Side-chain swaps in a nanobody against MsrA

The target was peptide methionine sulfoxide reductase MsrA from Herpetosiphon.

Target sequence: MIERIIVGAGCFWGVEAAFGALAGIVQTQAGYAGGWTEQPSYEDVCAGSTGHAEVVELHVDLTIISLNELLGYFWAMLEPPADPDPQYRAMIICSNAAQLELALASKLAQPQLVDYSVEIKLDLPFYPAEEYHQQCYRKWRDRFERRAKVV

Starting nanobody, numbered sequentially along the chain: QLQLVESGGGLVQAGGSLRLSCTASGSALVIGWFRQGPGKEREFVASITVGSGRTRYVDSVKGRFTISRDNAKNTLYLQMNSLKSEDTAVYYCAALTTVNGKTTNHWGKGTRVTVSS

The two are predicted to dock like this:
């Protein structure tokens, strides 16, 4: 059973590479979400005029990795900044109510994140990043898998 | 400004039981319990989602602790059975709320549980 979930935890090249290396992730796509403009470019997002964060859309084979296990990797990669940049903010966009409840419960269970706000929302629009950003992920994932673990 | 007030802590012999309570002043999406033992970092114990009632437990308490909620009193309970010395800790009620999708954690002041042999 394949489910879709979108996550943001900083630069989407690194996030896509980390998640793309996990067994059970059948597809990833870098993009933008959480803002108020449509079809933003990378440059628009970097300028800060869109409200979007960098995110990665994950297609997850739940017969191989549970959402709880996936979210454990997500929490482990967060680096709460002293001066957060909205482009790189932590974010989970759920595809259904069951994912939303699980993400909320999972966040509460993280004592290291007690003072760190994470956006957890349902059904926000996802805008794919430009093709050259996707190419970087594919190349990075192939190298990452050959090297075993990055973290 | 969600307020959480714990009660029910105390001294109990190993193998014994206690029931902790937490009264919440408002609504939360998920509410639960953490604990902090001597010289340790705060760790998750159990949670319950307010909507579905789905529960989650840390492995070390599964089968011994039961989390439940009384919706009418807006009160959370933790029934702790078969207590062990390693359960000695300050137990904190914790809750997660959201404003526009941004999550905020809330904490009570804690209630002390001491398990003696």

All structures and outcomes here were computed, and none was confirmed by experiment.

The first candidate carried S47->G, just before the binder's CDR2 loop, where serine had only grazed target L108. Predicted affinity after the swap stood far below that of the parent, the best design so far. No reliable bound structure emerged. So faint a contact hardly explains the drop, though glycine may have loosened the strand leading into the loop.

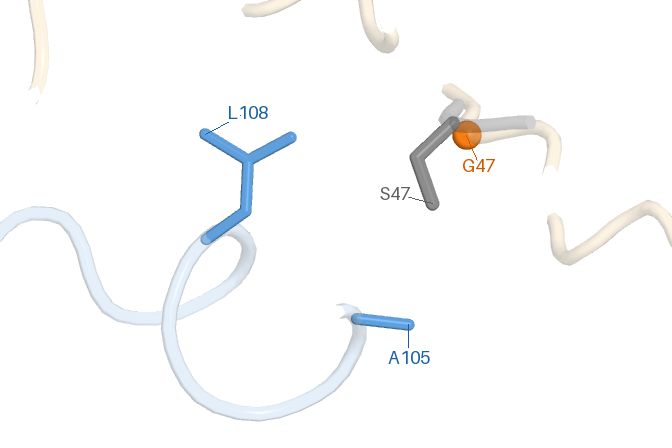
S47->G overlaid on the parent's pose, with the old side chain gray, the new residue orange and target A105 and L108 blue. In every panel, a dashed line is a polar contact in that particular model; only those that persist from model to model count as bonds in the text.

L96->H changed a leucine at the base of the binder's CDR3 that had rested against L104, K107 and L108 on a target helix. This variant lost a great deal of predicted affinity, and its position on the target was uncertain. A polar ring was probably a poor substitute beside two leucines and the hydrocarbon stem of a lysine.

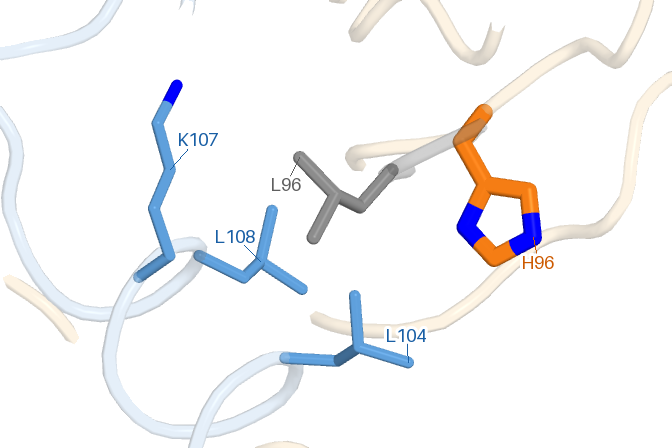
L96->H overlaid on the parent's pose, beside target L104, K107 and L108.

Further along CDR3 came T103->V. The threonine had leaned on target K107 and I120 and hydrogen-bonded to the backbone of target V118 through both its own backbone and its hydroxyl. The short version: likely much worse binding, with no dependable pose. Valine has nearly the same shape but no hydroxyl, which suggests that the side-chain hydrogen bond mattered.

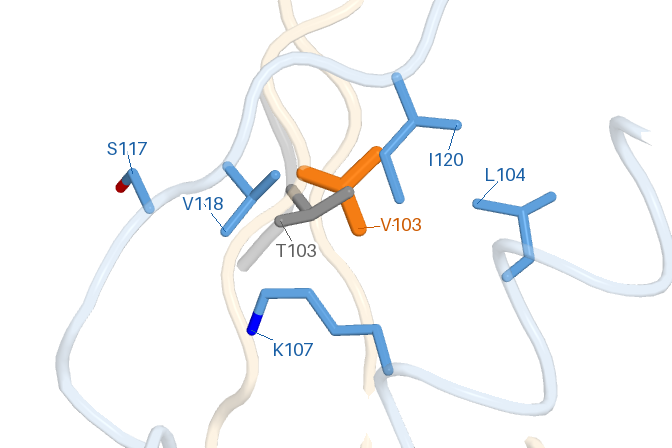
T103->V with target K107, V118 and I120.

R56->V, just past the binder's CDR2, replaced an arginine that had hydrogen-bonded to target N68. Computed affinity fell below the parent's, and the binder could not be placed with confidence. Valine's short, nonpolar side chain presumably had no way to replace that bond.

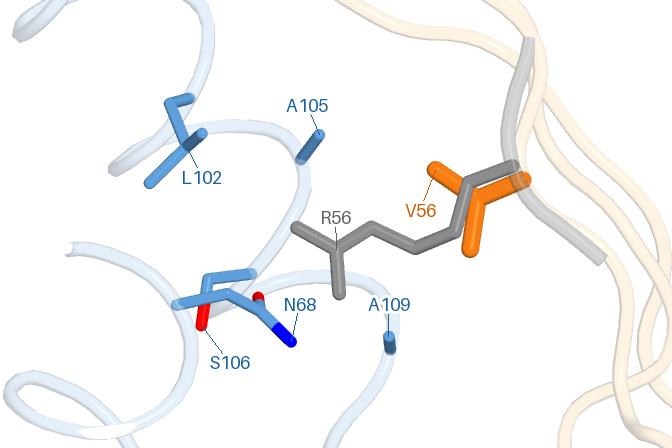
R56->V with target N68, L102 and A105.

The next candidate combined V30->M, L96->Q and G101->H. Binder V30, in CDR1, had nestled against target L104, A105 and L108, sharing both leucines with binder L96, while binder G101 had paired backbone to backbone with target I120. The triple variant lost predicted affinity and gave no trustworthy structure. Crowding, added polarity or the loss of glycine's flexibility could each have contributed.

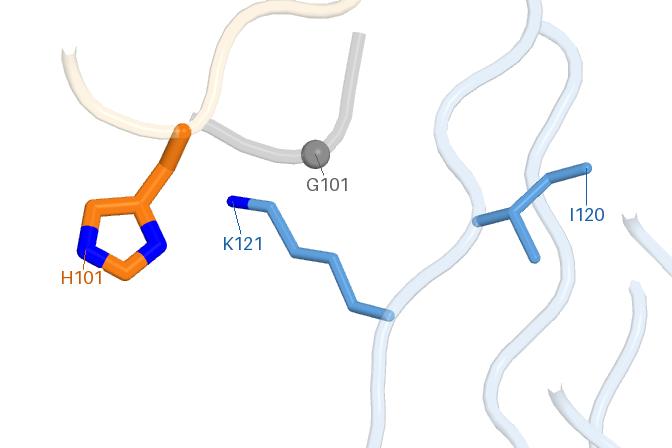
G101->H overlaid on the parent's pose, near target I120 and K121.

T103->S returned to the binder threonine that had bonded to target V118 and touched K107 and I120. In brief, binding was expected to be much weaker. The pose was unresolved. Serine keeps the hydroxyl and drops the methyl group, so this result and the valine one together suggest that the site needed both hydrogen bonding and threonine's branched shape.

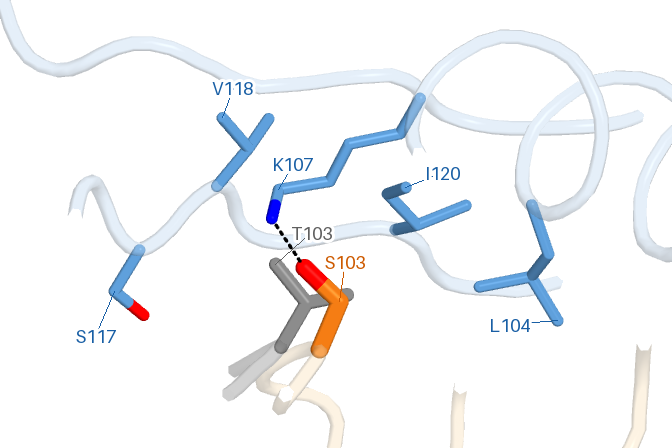
T103->S with target K107, V118 and I120.

R56->L put leucine in place of the binder arginine that had reached target N68. Modelled affinity came in below the parent's, again without a clear pose. Leucine is longer than valine but equally unable to hydrogen-bond through its side chain, so the missing ingredient was plausibly arginine's polar, charged tip.

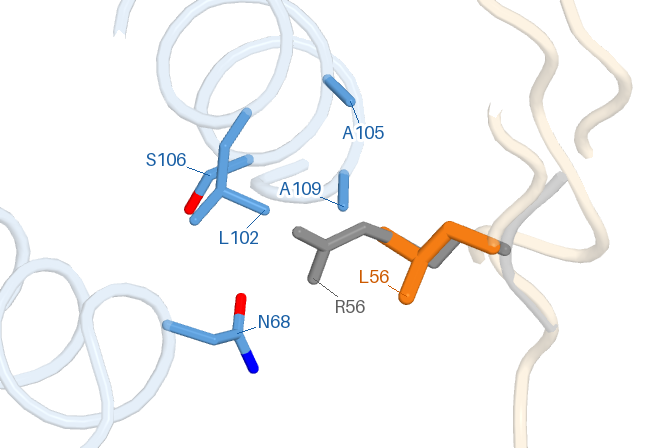
R56->L with target N68, L102 and A105.

T98->L altered a CDR3 residue that had made no consistent contact with the target. The variant gained predicted affinity and became the parent. The new leucine settled against target L104, probably enlarging the hydrophobic patch around it. Elsewhere, the backbones of binder G51 and S52 gained hydrogen bonds to target E101, and binder N105 gained one to the backbone of target V114. Binder F34 lost touch with target A109, and binder N100 lost its backbone bond to target K121.

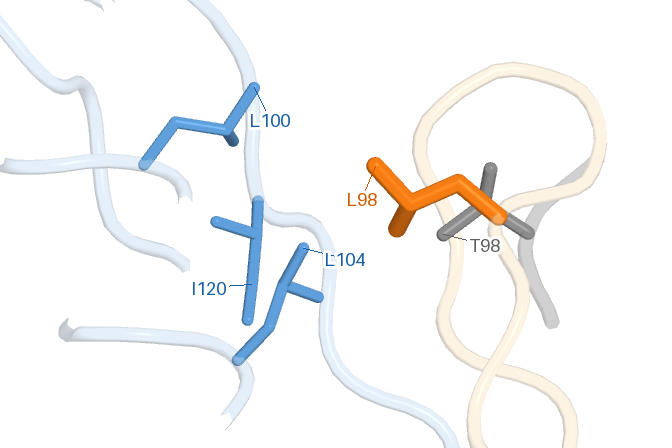
T98->L with target L100, L104 and I120.

With L98 in place, V30->A shortened the binder valine that had sat against target L104, A105 and L108. The upshot was likely far worse binding, and no convincing complex appeared. Removing two methyl groups may have left a gap in the hydrophobic contact.

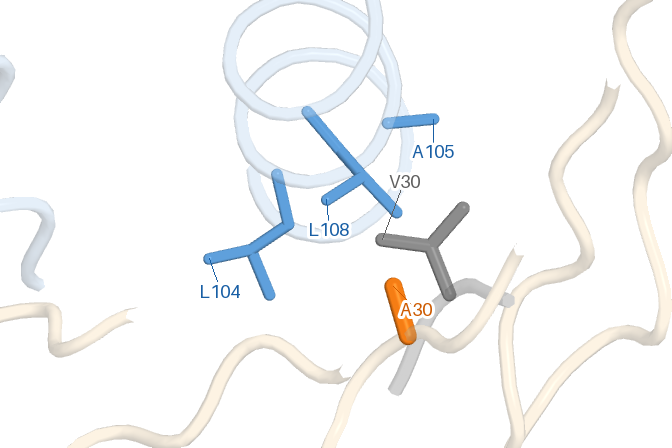
V30->A with target L104, A105 and L108.

T49->E, L98->T and N105->D arrived together. Binder T49, in CDR2, had touched target E101, and binder L98 had covered target L104. Binder N105, in CDR3, had hydrogen-bonded to target K107 and both touched and bonded to target V114. Predicted affinity landed far below the parent's, with the binding geometry left uncertain. The candidate undid the helpful leucine, and its glutamate may have repelled target E101, but the three effects could not be separated.

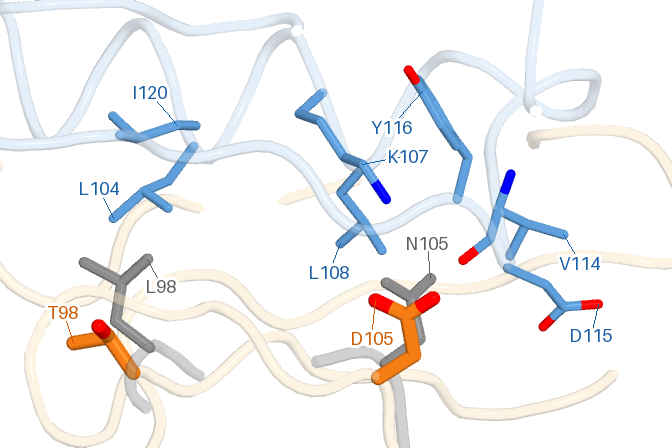
N105->D and L98->T overlaid on the parent's pose, with target L104, K107 and V114.

Another candidate joined L29->E, T49->V and N105->H. Binder L29, in CDR1, had lain against target L104, while T49 had met target E101 and N105 had held target K107 and V114. This variant gained computed affinity and became the parent, carrying all three swaps forward.

Binder E29 and V49 kept the same partners as their predecessors, the glutamate presumably using its hydrocarbon stem. Binder H105 touched target K107, L108 and V114, and hydrogen-bonded to K107 and to the backbones of K107 and L108. Binder F34 regained target A109, while the backbone bonds from binder G51 and S52 to target E101 disappeared, as did the packing of binder K102 against target E119. The histidine had the most conspicuous new contacts, but this candidate alone could not show which swap helped.

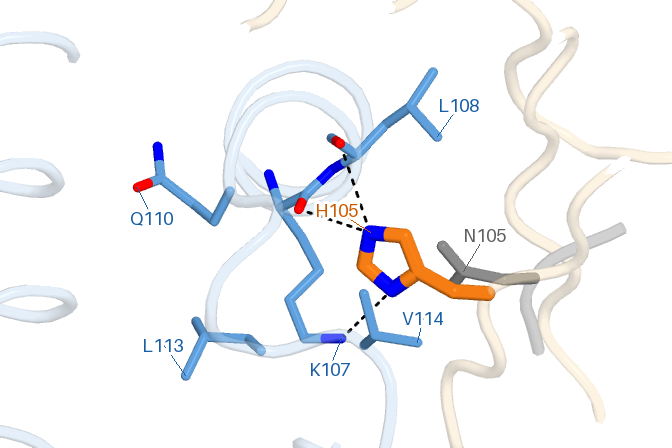
N105->H with target K107, L108 and V114.

N100->D introduced a negative charge in CDR3, where asparagine had just brushed target K121. The short version: likely no real change in binding, so the parent stayed. Aspartate also only skimmed the lysine, perhaps too loosely for the opposite charges to matter.

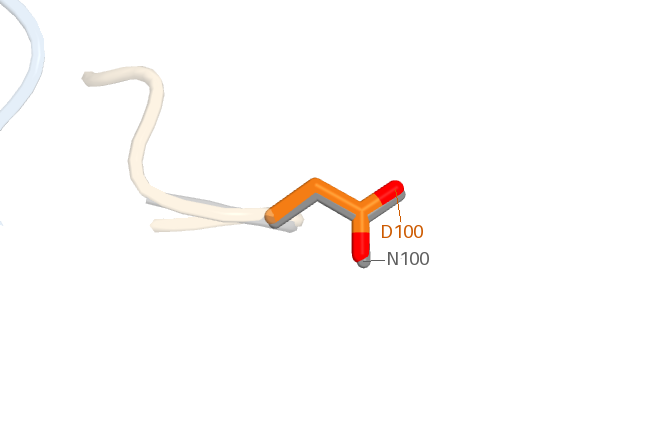
N100->D, with no target residue near enough to be drawn.

H105->N restored the binder's original asparagine where histidine had engaged target K107, L108 and V114. Predicted affinity rose above the parent's, and this candidate took its place. Asparagine kept only a hydrogen bond to target K107 and contact with V114, so the contacts do not explain the gain. The result did imply that the earlier triple owed its advantage to L29->E, T49->V or both.

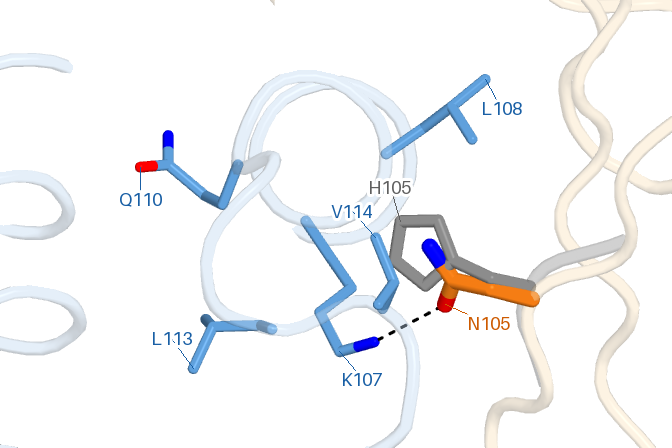
H105->N with target K107, L108 and V114.

S52->N enlarged a CDR2 serine that had hydrogen-bonded to target E101. The variant suffered a large loss of predicted affinity. Asparagine still bonded to the same glutamate, leaving the cause unclear, though the bulkier amide may have fitted this turn of the loop less comfortably.

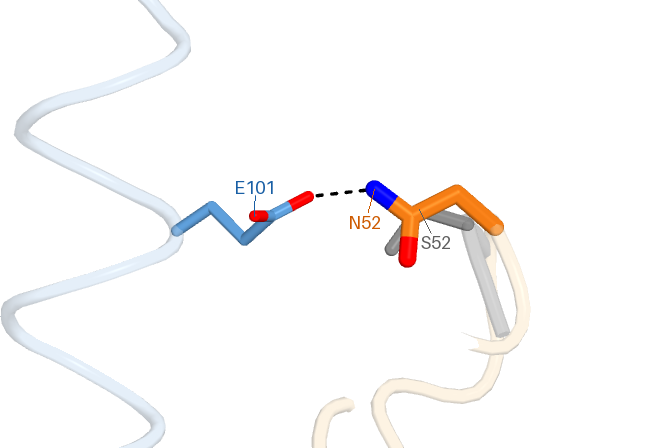
S52->N with target E101.

S52->D, R56->S and G101->F changed three binder residues that had hydrogen-bonded to target E101, N68 and I120, respectively. In short, far weaker binding was expected, and no pose could be trusted. Aspartate may have repelled target E101, serine may have fallen short of N68, and phenylalanine may have disturbed the backbone pairing with I120. None of these swaps was tested alone.

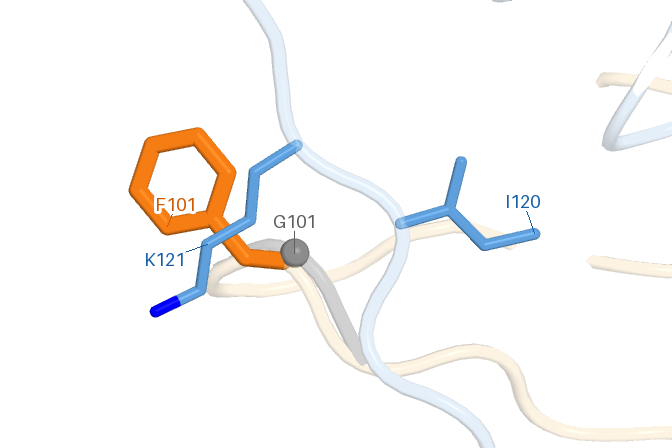
G101->F with target I120 and K121.

V49->L, R56->Y and K102->R also came as a set. Binder V49 had rested on target E101, R56 had bonded to target N68, and K102, in CDR3, had lightly touched target S117, V118 and E119. Modelled affinity stood below the parent's. Leucine kept the contact with target E101, tyrosine lay against target L102 and A105 without the N68 bond, and the new arginine formed a salt bridge with target E119. Meanwhile, binder R54 lost its salt bridge to target E101. The lost polar contacts may have outweighed the new ones, though no single swap could be blamed.

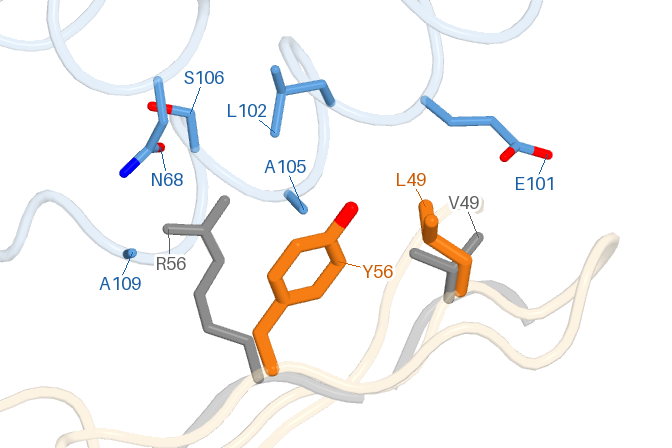
R56->Y and V49->L with target N68, E101, L102 and A105.

The best design overall carried L29->E, T49->V and T98->L, and was predicted to bind far better than the starting nanobody.

Final sequence: QLQLVESGGGLVQAGGSLRLSCTASGSAEVIGWFRQGPGKEREFVASIVVGSGRTRYVDSVKGRFTISRDNAKNTLYLQMNSLKSEDTAVYYCAALTLVNGKTTNHWGKGTRVTVSS

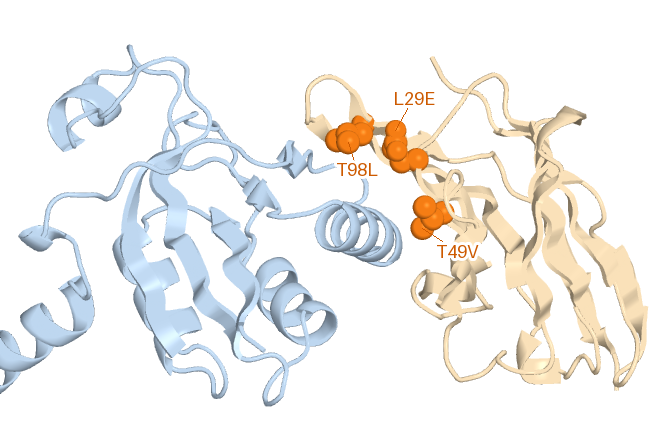
The final complex, with the target pale blue, the binder pale orange and the side chains from L29->E, T49->V and T98->L as orange spheres.

For this target, the predictions favored hydrophobic cover over the helix bearing L104, A105 and L108. Valine at binder position 30 and leucines at 96 and 98 supplied it, with binder F34 and F44 extending the patch to target A109. Along the target's neighboring loop and strand, the favored design used binder G101 to pair with the backbone of target I120, and threonine at 103 for both its hydroxyl and its methyl group. Asparagine was preferred to histidine at binder position 105, bonding to target K107 and joining binder W107 against target V114.

Around target E101, the predictions favored a small serine at binder position 52, accompanied by a salt bridge from binder R54, while arginine at 56 reached target N68. Binder E29 and V49 were supported only as a pair. The binder changes to avoid were glycine at 47, alanine at 30, histidine at 96, valine or serine at 103, asparagine at 52 and nonpolar side chains at 56. Acidic residues facing target E101 also looked unfavorable, although they were tried only alongside other swaps.